Target, a lactoylglutathione lyase from the Terrabacteria group: MFTNIATVAIYVDRQEEAQEFWTKKVGFKTIREDQMNPHQFWIEVAPSLESKTRLLIYSREMMLEDNPDAICHPSIVFDCEQIDGLRQKLKDNGVSVGPVQNMHYGKFFELQDNEGNSYLVREQK

Starting nanobody, numbered sequentially like the target: QVQLVESGGGLVQAGGTLKLSCAASGSIPNIKIMAWYRQAPGKQRELVASISNKDKAEYADSVKGRFTISKDNAENTLYLRMNSLKPEDTAVYYCKAFQIYGPTADTYWGQGTQVTVSS

Computed backbone of the complex, before any changes:
Amino acid sequence: MFTNIATVAIYVDRQEEAQEFWTKKVGFKTIREDQMNPHQFWIEVAPSLESKTRLLIYSREMMLEDNPDAICHPSIVFDCEQIDGLRQKLKDNGVSVGPVQNMHYGKFFELQDNEGNSYLVREQK
Amino acid sequence: QVQLVESGGGLVQAGGTLKLSCAASGSIPNIKIMAWYRQAPGKQRELVASISNKDKAEYADSVKGRFTISKDNAENTLYLRMNSLKPEDTAVYYCKAFQIYGPTADTYWGQGTQVTVSS
């Protein structure tokens, strides 16, 4: 019986810079950081220590060596509270964010990470 | 589960050579990377060298050219040949296995073996 989605992987060129982006600029917590070799790490981040789903910041170089066909950027939608305040906080921290769009199905905006990948953020009802 | 047992440490004079061994047993499939770490007194544990399941070896700058990591897949044994040893190499050396199985990764550590380099 399935219980949850454990991880979603993003594939990055610069793992330490990506970790800094998600933690210091976005406000996520490092759940796991384990060095595998001089330049590559196993890194999991999440909005809080209690989050059941983790963002796995995986080395693109390592996946190119192991299974290049698995490399893709997943479609991720983050839930948030107080979306207008969150967007402004991210913008003040230097995160690339789009305008809040107010649709009949809810409010959302797009953000980009430090390597130009896109994500959606929606306000929890 | 993976069990790791280091051996080969000891006392050696500066400029000397040692060869460390790490015997791996248990659930050997899916070990992606094996590595040697060291911890000097009062210091944080630091990575020394790593070798992947595809035989890609990488080294910390402080040991490049002096240390060689290798493995024997038939014996499930990891090695570290340490040449031109310096007093600064004095530390407990630990073997580490990084096992990736599906969407998770487990790590395993050995107990460590002491290397002491005298002037």

All structures and outcomes here come from computational prediction rather than from any assay.

## Candidate 1

Changing binder phenylalanine 98 to arginine, threonine 104 to leucine and alanine 105 to tyrosine is predicted to weaken binding greatly. In the incumbent, the best design so far, CDR3 residue Phe98 lies against target Asp34, Met36 and Trp42. Binder Ala105 touches Trp42 and hydrogen-bonds through its backbone to target Arg32, while Thr104 only grazes Trp42. The candidate has no reliable pose, so lost aromatic packing is only one possible cause.

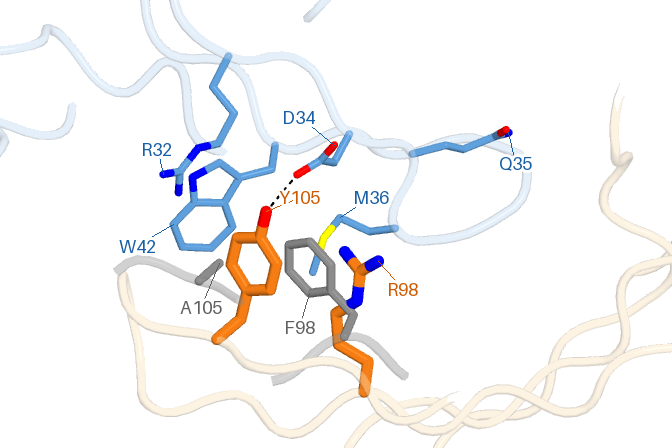
Phenylalanine 98 to arginine and alanine 105 to tyrosine, with old side chains gray, new ones orange and target residues, including Arg32, Met36 and Trp42, blue. Dashes in these pictures mark polar contacts in a single prediction; the description keeps to bonds found in a majority of the models.

## Candidate 2

In CDR2, lysine 56 to tyrosine, glutamate 58 to phenylalanine and tyrosine 59 to methionine together come out behind in the prediction. Binder Lys56 forms salt bridges with target Glu61 and Glu65, which neutral tyrosine cannot replace. Binder Glu58 rests on target Pro38, and Tyr59 brushes it. The lost charge may matter, but the new arrangement is uncertain.

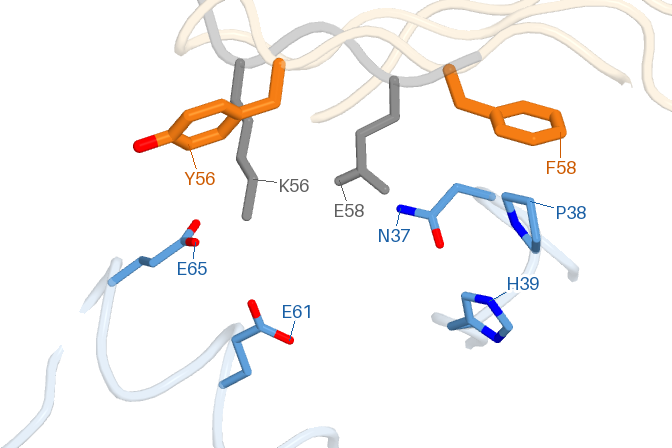
Lysine 56 to tyrosine and glutamate 58 to phenylalanine near target Pro38, Glu61 and Glu65.

## Candidate 3

Isoleucine 33 to valine, phenylalanine 98 to asparagine and alanine 105 to glycine are jointly predicted to weaken binding. Binder Ile33, in CDR1, shares target Met36 with Phe98, and Ala105 meets target Trp42. Each edit removes nonpolar surface, a plausible cost, though no dependable complex emerges to confirm it.

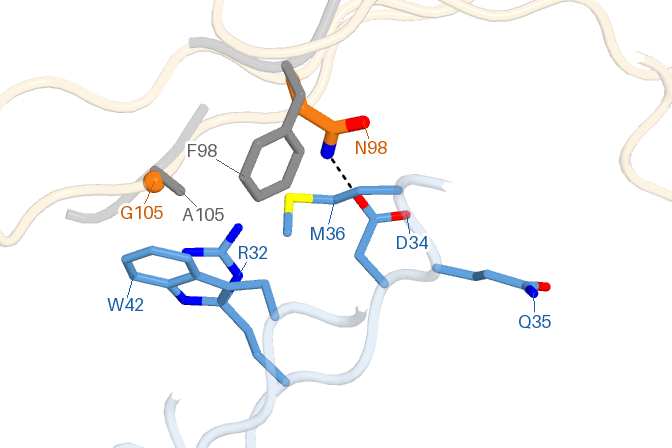
Phenylalanine 98 to asparagine and alanine 105 to glycine beside target Asp34, Met36 and Trp42.

## Candidate 4

With lysine 32 to isoleucine, isoleucine 33 to threonine and alanine 105 to proline, the candidate falls far behind in the prediction. Binder Lys32 contacts target Met62 and pairs with Asp66. Isoleucine removes that charge, threonine offers target Met36 less hydrophobic surface, and proline constrains the backbone that bonds to target Arg32. The pose is unresolved, and any of these could contribute.

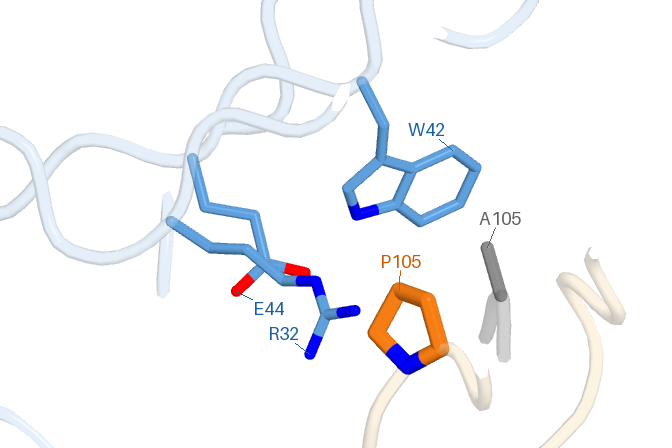
Alanine 105 to proline near target Arg32, Trp42 and Glu44.

## Candidate 5

Serine 50 to arginine, phenylalanine 98 to leucine and threonine 104 to valine are predicted to weaken binding sharply. Binder Ser50 sits against target Asn37, where arginine may be too large. Leucine keeps position 98 hydrophobic but gives up its ring. Without a trustworthy pose, the effects cannot be separated.

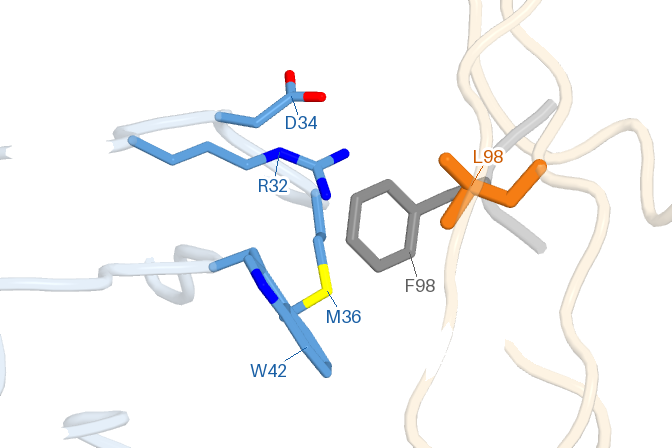
Phenylalanine 98 to leucine, laid onto the incumbent's pose near target Asp34, Met36 and Trp42.

## Candidate 6

Lysine 54 to histidine, lysine 56 to histidine and lysine 96 to aspartate leave the candidate far behind in the prediction, with no convincing placement. In the incumbent, Lys54 pairs with target Asp66, Lys56 with Glu61 and Glu65, and Lys96 with Asp34. Lys54 and Lys96 also bond to the backbones of target Glu65 and Gln35, respectively. Histidine is mostly neutral and aspartate would repel Asp34, so the charge match probably suffers.

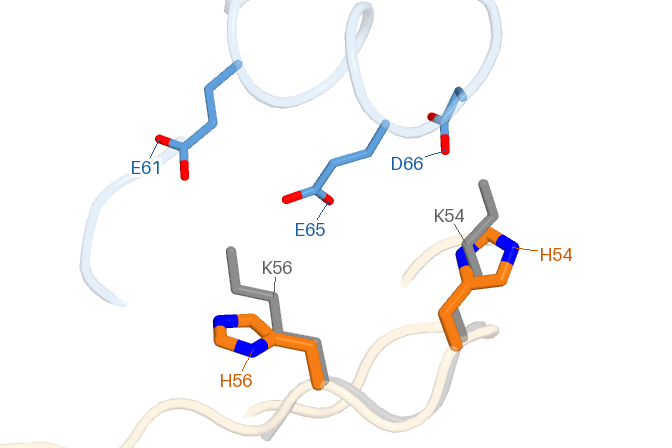
Lysines 54 and 56 to histidine, laid onto the incumbent's pose beside target Glu61, Glu65 and Asp66.

## Candidate 7

Serine 50 to methionine alone is predicted to weaken binding greatly. The serine fits against target Asn37, whereas the methionine variant finds no credible pose. Together with the arginine in candidate 5, this suggests little room for a long side chain, charged or not.

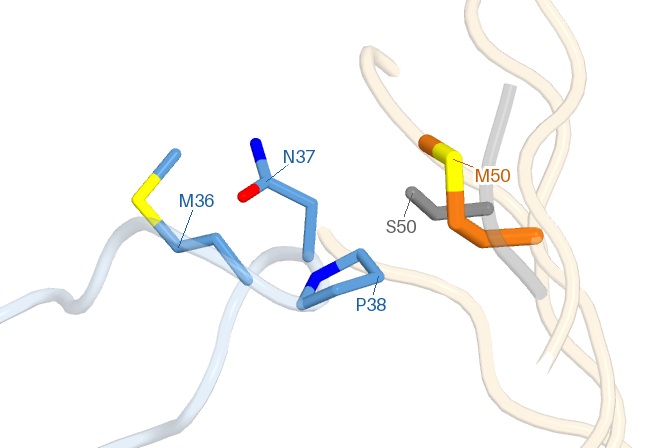
Serine 50 to methionine beside target Met36, Asn37 and Pro38.

## Candidate 8

Combining lysine 56 to serine, tyrosine 59 to leucine and alanine 105 to aspartate comes out far behind in the prediction. Serine cannot form salt bridges with target Glu61 and Glu65, and aspartate would bring negative charge beside target Trp42. Both are possible costs, but the modelled complex is too uncertain to tell.

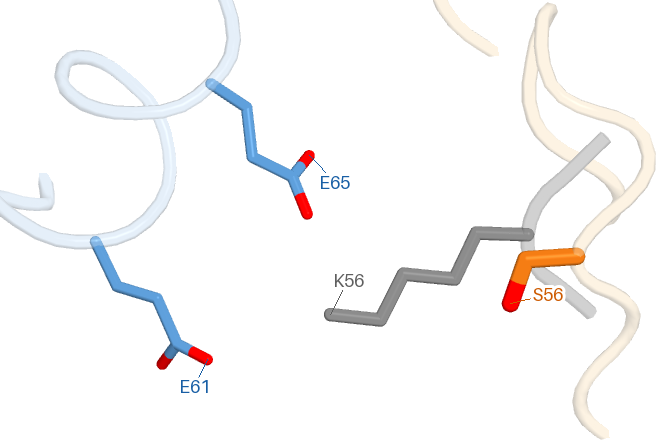
Lysine 56 to serine near target Glu61 and Glu65.

## Candidate 9

Alanine 105 to leucine is predicted to strengthen binding, and this candidate becomes the incumbent. Leucine keeps the backbone hydrogen bond to target Arg32 and the contact with Trp42, while adding packing against Arg32 and Asp34. Binder Phe98 trades target Trp42 for Gln35, and Lys96 loses its bond to the Gln35 backbone. The larger nonpolar side chain appears to cover enough extra surface to outweigh those losses.

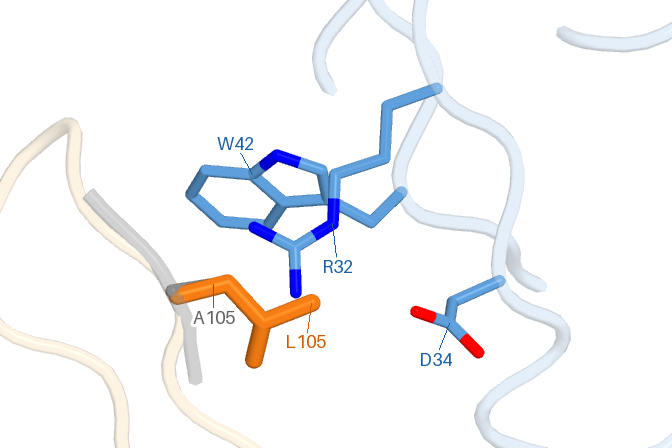
Alanine 105 to leucine among target Arg32, Asp34 and Trp42.

## Candidate 10

Glutamate 58 to aspartate leaves predicted binding essentially unchanged, and the incumbent stays. Both side chains lie against target Asn37 and Pro38, so this contact seems to tolerate a shorter acid.

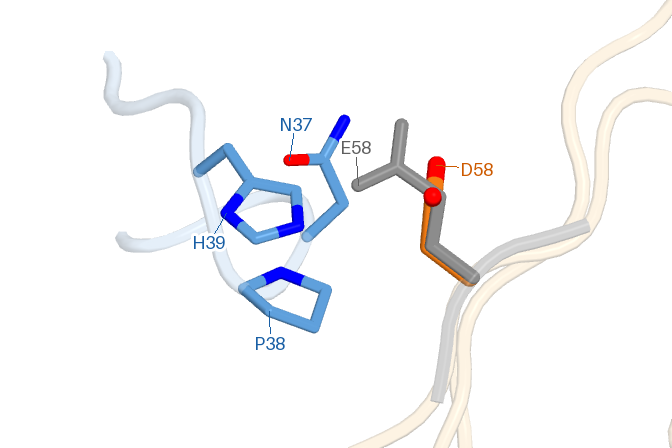
Glutamate 58 to aspartate beside target Asn37, Pro38 and His39.

## Candidate 11

Tyrosine 59 to asparagine, isoleucine 100 to leucine and threonine 104 to glycine come out level in the prediction and are not kept. Leucine meets target Trp42 as isoleucine does, and positions 59 and 104 remain peripheral. Binder Lys32 regains contact with target Met62, with no evident net benefit.

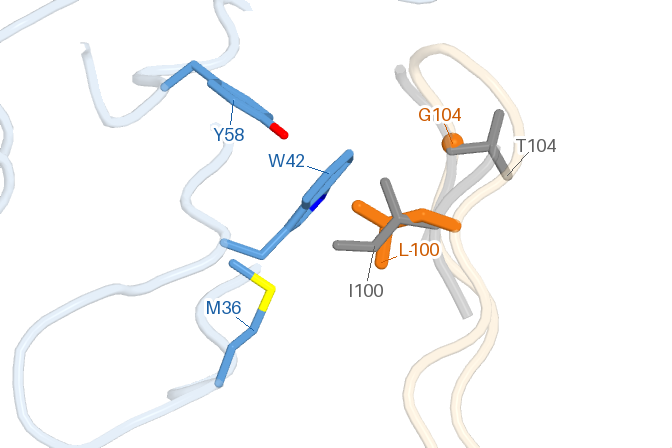
Isoleucine 100 to leucine and threonine 104 to glycine near target Met36, Trp42 and Tyr58.

## Candidate 12

Asparagine 30 to glycine, lysine 32 to tyrosine and lysine 54 to asparagine are predicted to weaken binding. Position 30 has no stable contact either way. Binder Tyr32 leans on target Met62 but gives up the Asp66 salt bridge, and Asn54 loses the hydrogen bond to the target's Glu65 backbone. The unedited Lys56 also loses its pairing with target Glu61. Nonpolar contact seems a poor substitute for charge along this acidic helix.

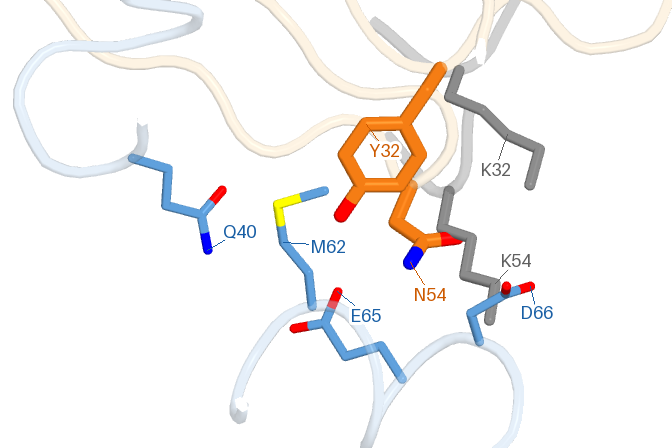
Lysine 32 to tyrosine and lysine 54 to asparagine near target Met62, Glu65 and Asp66.

## Candidate 13

Proline 103 to valine, threonine 104 to serine and leucine 105 to isoleucine come out ahead in the prediction, and all are carried forward. Binder Pro103 only skims target Thr7, Trp42 and Leu56, whereas valine settles onto Ala9, Leu56 and Tyr58 on the target's strands. Binder Ser104 stays marginal, and Ile105 keeps target Trp42 but loses Arg32 and Asp34. The new hydrophobic packing is the likeliest benefit, although it is not tested alone.

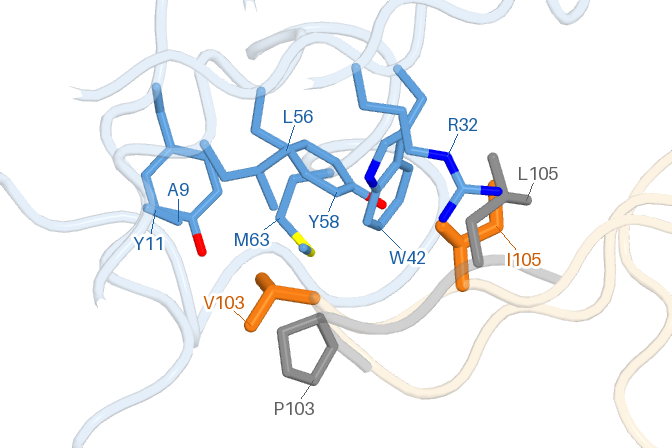
Proline 103 to valine and leucine 105 to isoleucine among target Ala9, Arg32, Trp42, Leu56 and Tyr58.

## Candidate 14

Tyrosine 59 to valine, valine 103 to leucine and isoleucine 105 to leucine are predicted to strengthen binding, giving a new incumbent. Binder Leu103 covers the same target Ala9, Leu56 and Tyr58, while Leu105 restores both packing and the backbone bond with target Arg32. Binder Phe98 gains contact with target Asp34, and Val59 hardly reaches Pro38. The advantage may come from holding both CDR3 sites at once.

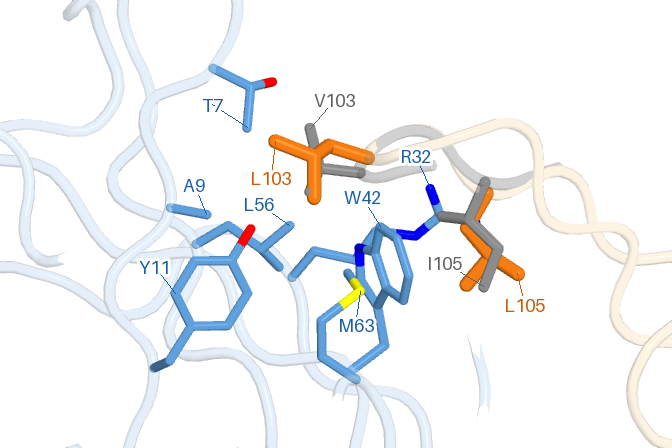
Valine 103 to leucine and isoleucine 105 to leucine among target Ala9, Arg32, Trp42 and Leu56.

## Candidate 15

Lysine 54 to arginine, leucine 103 to glycine and leucine 105 to phenylalanine fall far behind in the prediction. Binder Arg54 still bonds to the target's Glu65 backbone, and Phe105 retains leucine's contacts and adds target Asp34. Gly103, however, vacates target Ala9, Leu56 and Tyr58. Smaller gains elsewhere, including the Lys96 bond to target Gln35, do not compensate. The emptied hydrophobic patch is the most plausible cause, though the other edits may contribute.

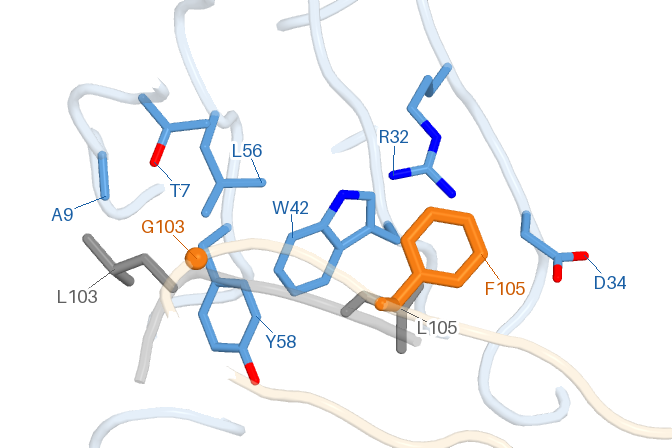
Leucine 103 to glycine and leucine 105 to phenylalanine near target Ala9, Arg32, Trp42, Leu56 and Tyr58.

## Candidate 16

Serine 50 to arginine, lysine 96 to arginine and leucine 103 to glutamate are predicted to weaken binding severely. In this incumbent, Ser50 also hydrogen-bonds to the backbone of target Met36. Arg96 could in principle still pair with target Asp34, but Arg50 may crowd its site and Glu103 would put charge on a hydrophobic patch. No reliable pose distinguishes these possibilities.

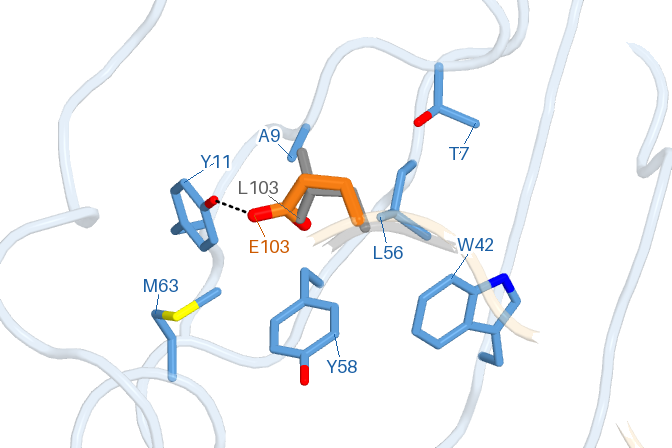
Leucine 103 to glutamate near target Ala9, Leu56 and Tyr58.

## Candidate 17

Phenylalanine 98 to valine, on its own, comes out far behind in the prediction. The ring spans target Asp34, Gln35 and Met36, whereas valine makes no lasting contact. Binder Lys32, Lys96 and Leu105 pick up contacts without offsetting the loss. Hydrophobicity alone appears insufficient here, and the ring's reach and flat face probably matter.

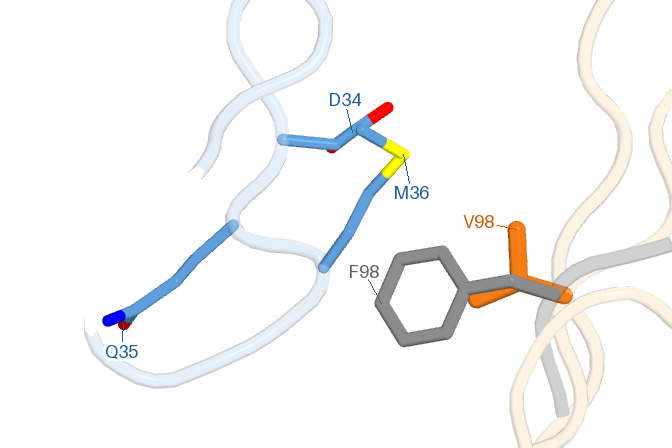
Phenylalanine 98 to valine beside target Asp34, Gln35 and Met36.

## Candidate 18

Glutamate 58 to leucine makes no appreciable difference to predicted binding and is not adopted. Leucine rests on target Asn37 and Pro38 just as glutamate and aspartate do, suggesting that this contact needs no charge.

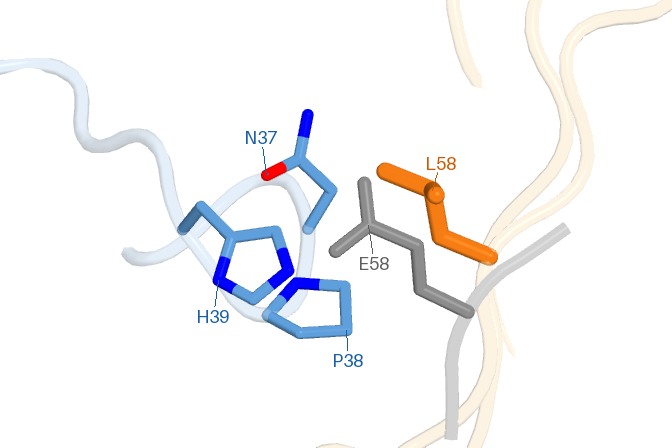
Glutamate 58 to leucine beside target Asn37, Pro38 and His39.

## Final design and target preferences

Candidate 14 is the best design overall, far ahead of the start in the prediction and with a confidently modelled interface. Its net edits are tyrosine 59 to valine, proline 103 to leucine, threonine 104 to serine and alanine 105 to leucine.

Final sequence: QVQLVESGGGLVQAGGTLKLSCAASGSIPNIKIMAWYRQAPGKQRELVASISNKDKAEVADSVKGRFTISKDNAENTLYLRMNSLKPEDTAVYYCKAFQIYGLSLDTYWGQGTQVTVSS

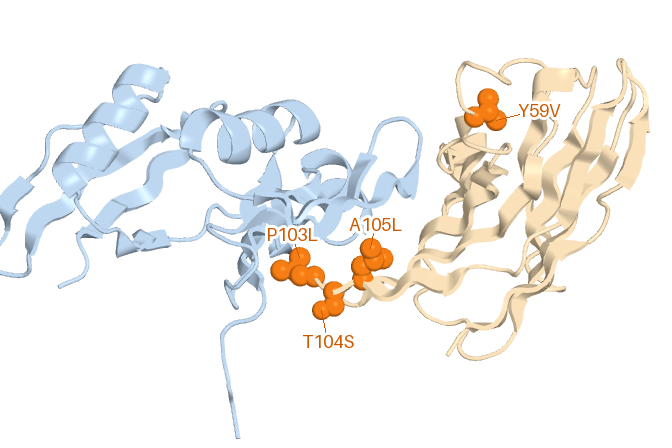
The final complex, with the target pale blue, the binder pale orange and side chains that differ from the start as orange spheres.

The predictions favor a hydrophobic CDR3: Phe98 across target Asp34 to Met36, isoleucine or leucine at 100 against Trp42, Leu103 on Ala9, Leu56 and Tyr58, and Leu105 on Arg32 and Trp42 with its backbone bond intact. Binder Ile33, Tyr37 and Leu47 support the target's Gln35 to Pro38 stretch, where position 50 appears to need a small residue such as serine.

Around this core, the predictions favor positive charge, with binder Lys32 facing target Asp66, Lys54 the Glu65 backbone, Lys56 facing Glu61 and Lys96 facing Asp34, although these lysines are changed only in combined edits. Binder positions 58, 59 and 104 look tolerant. The clearest things to avoid are a long side chain at 50 and loss of the ring at 98, followed, on less direct evidence, by glycine or an acid at 103 and removal of the lysines' charges.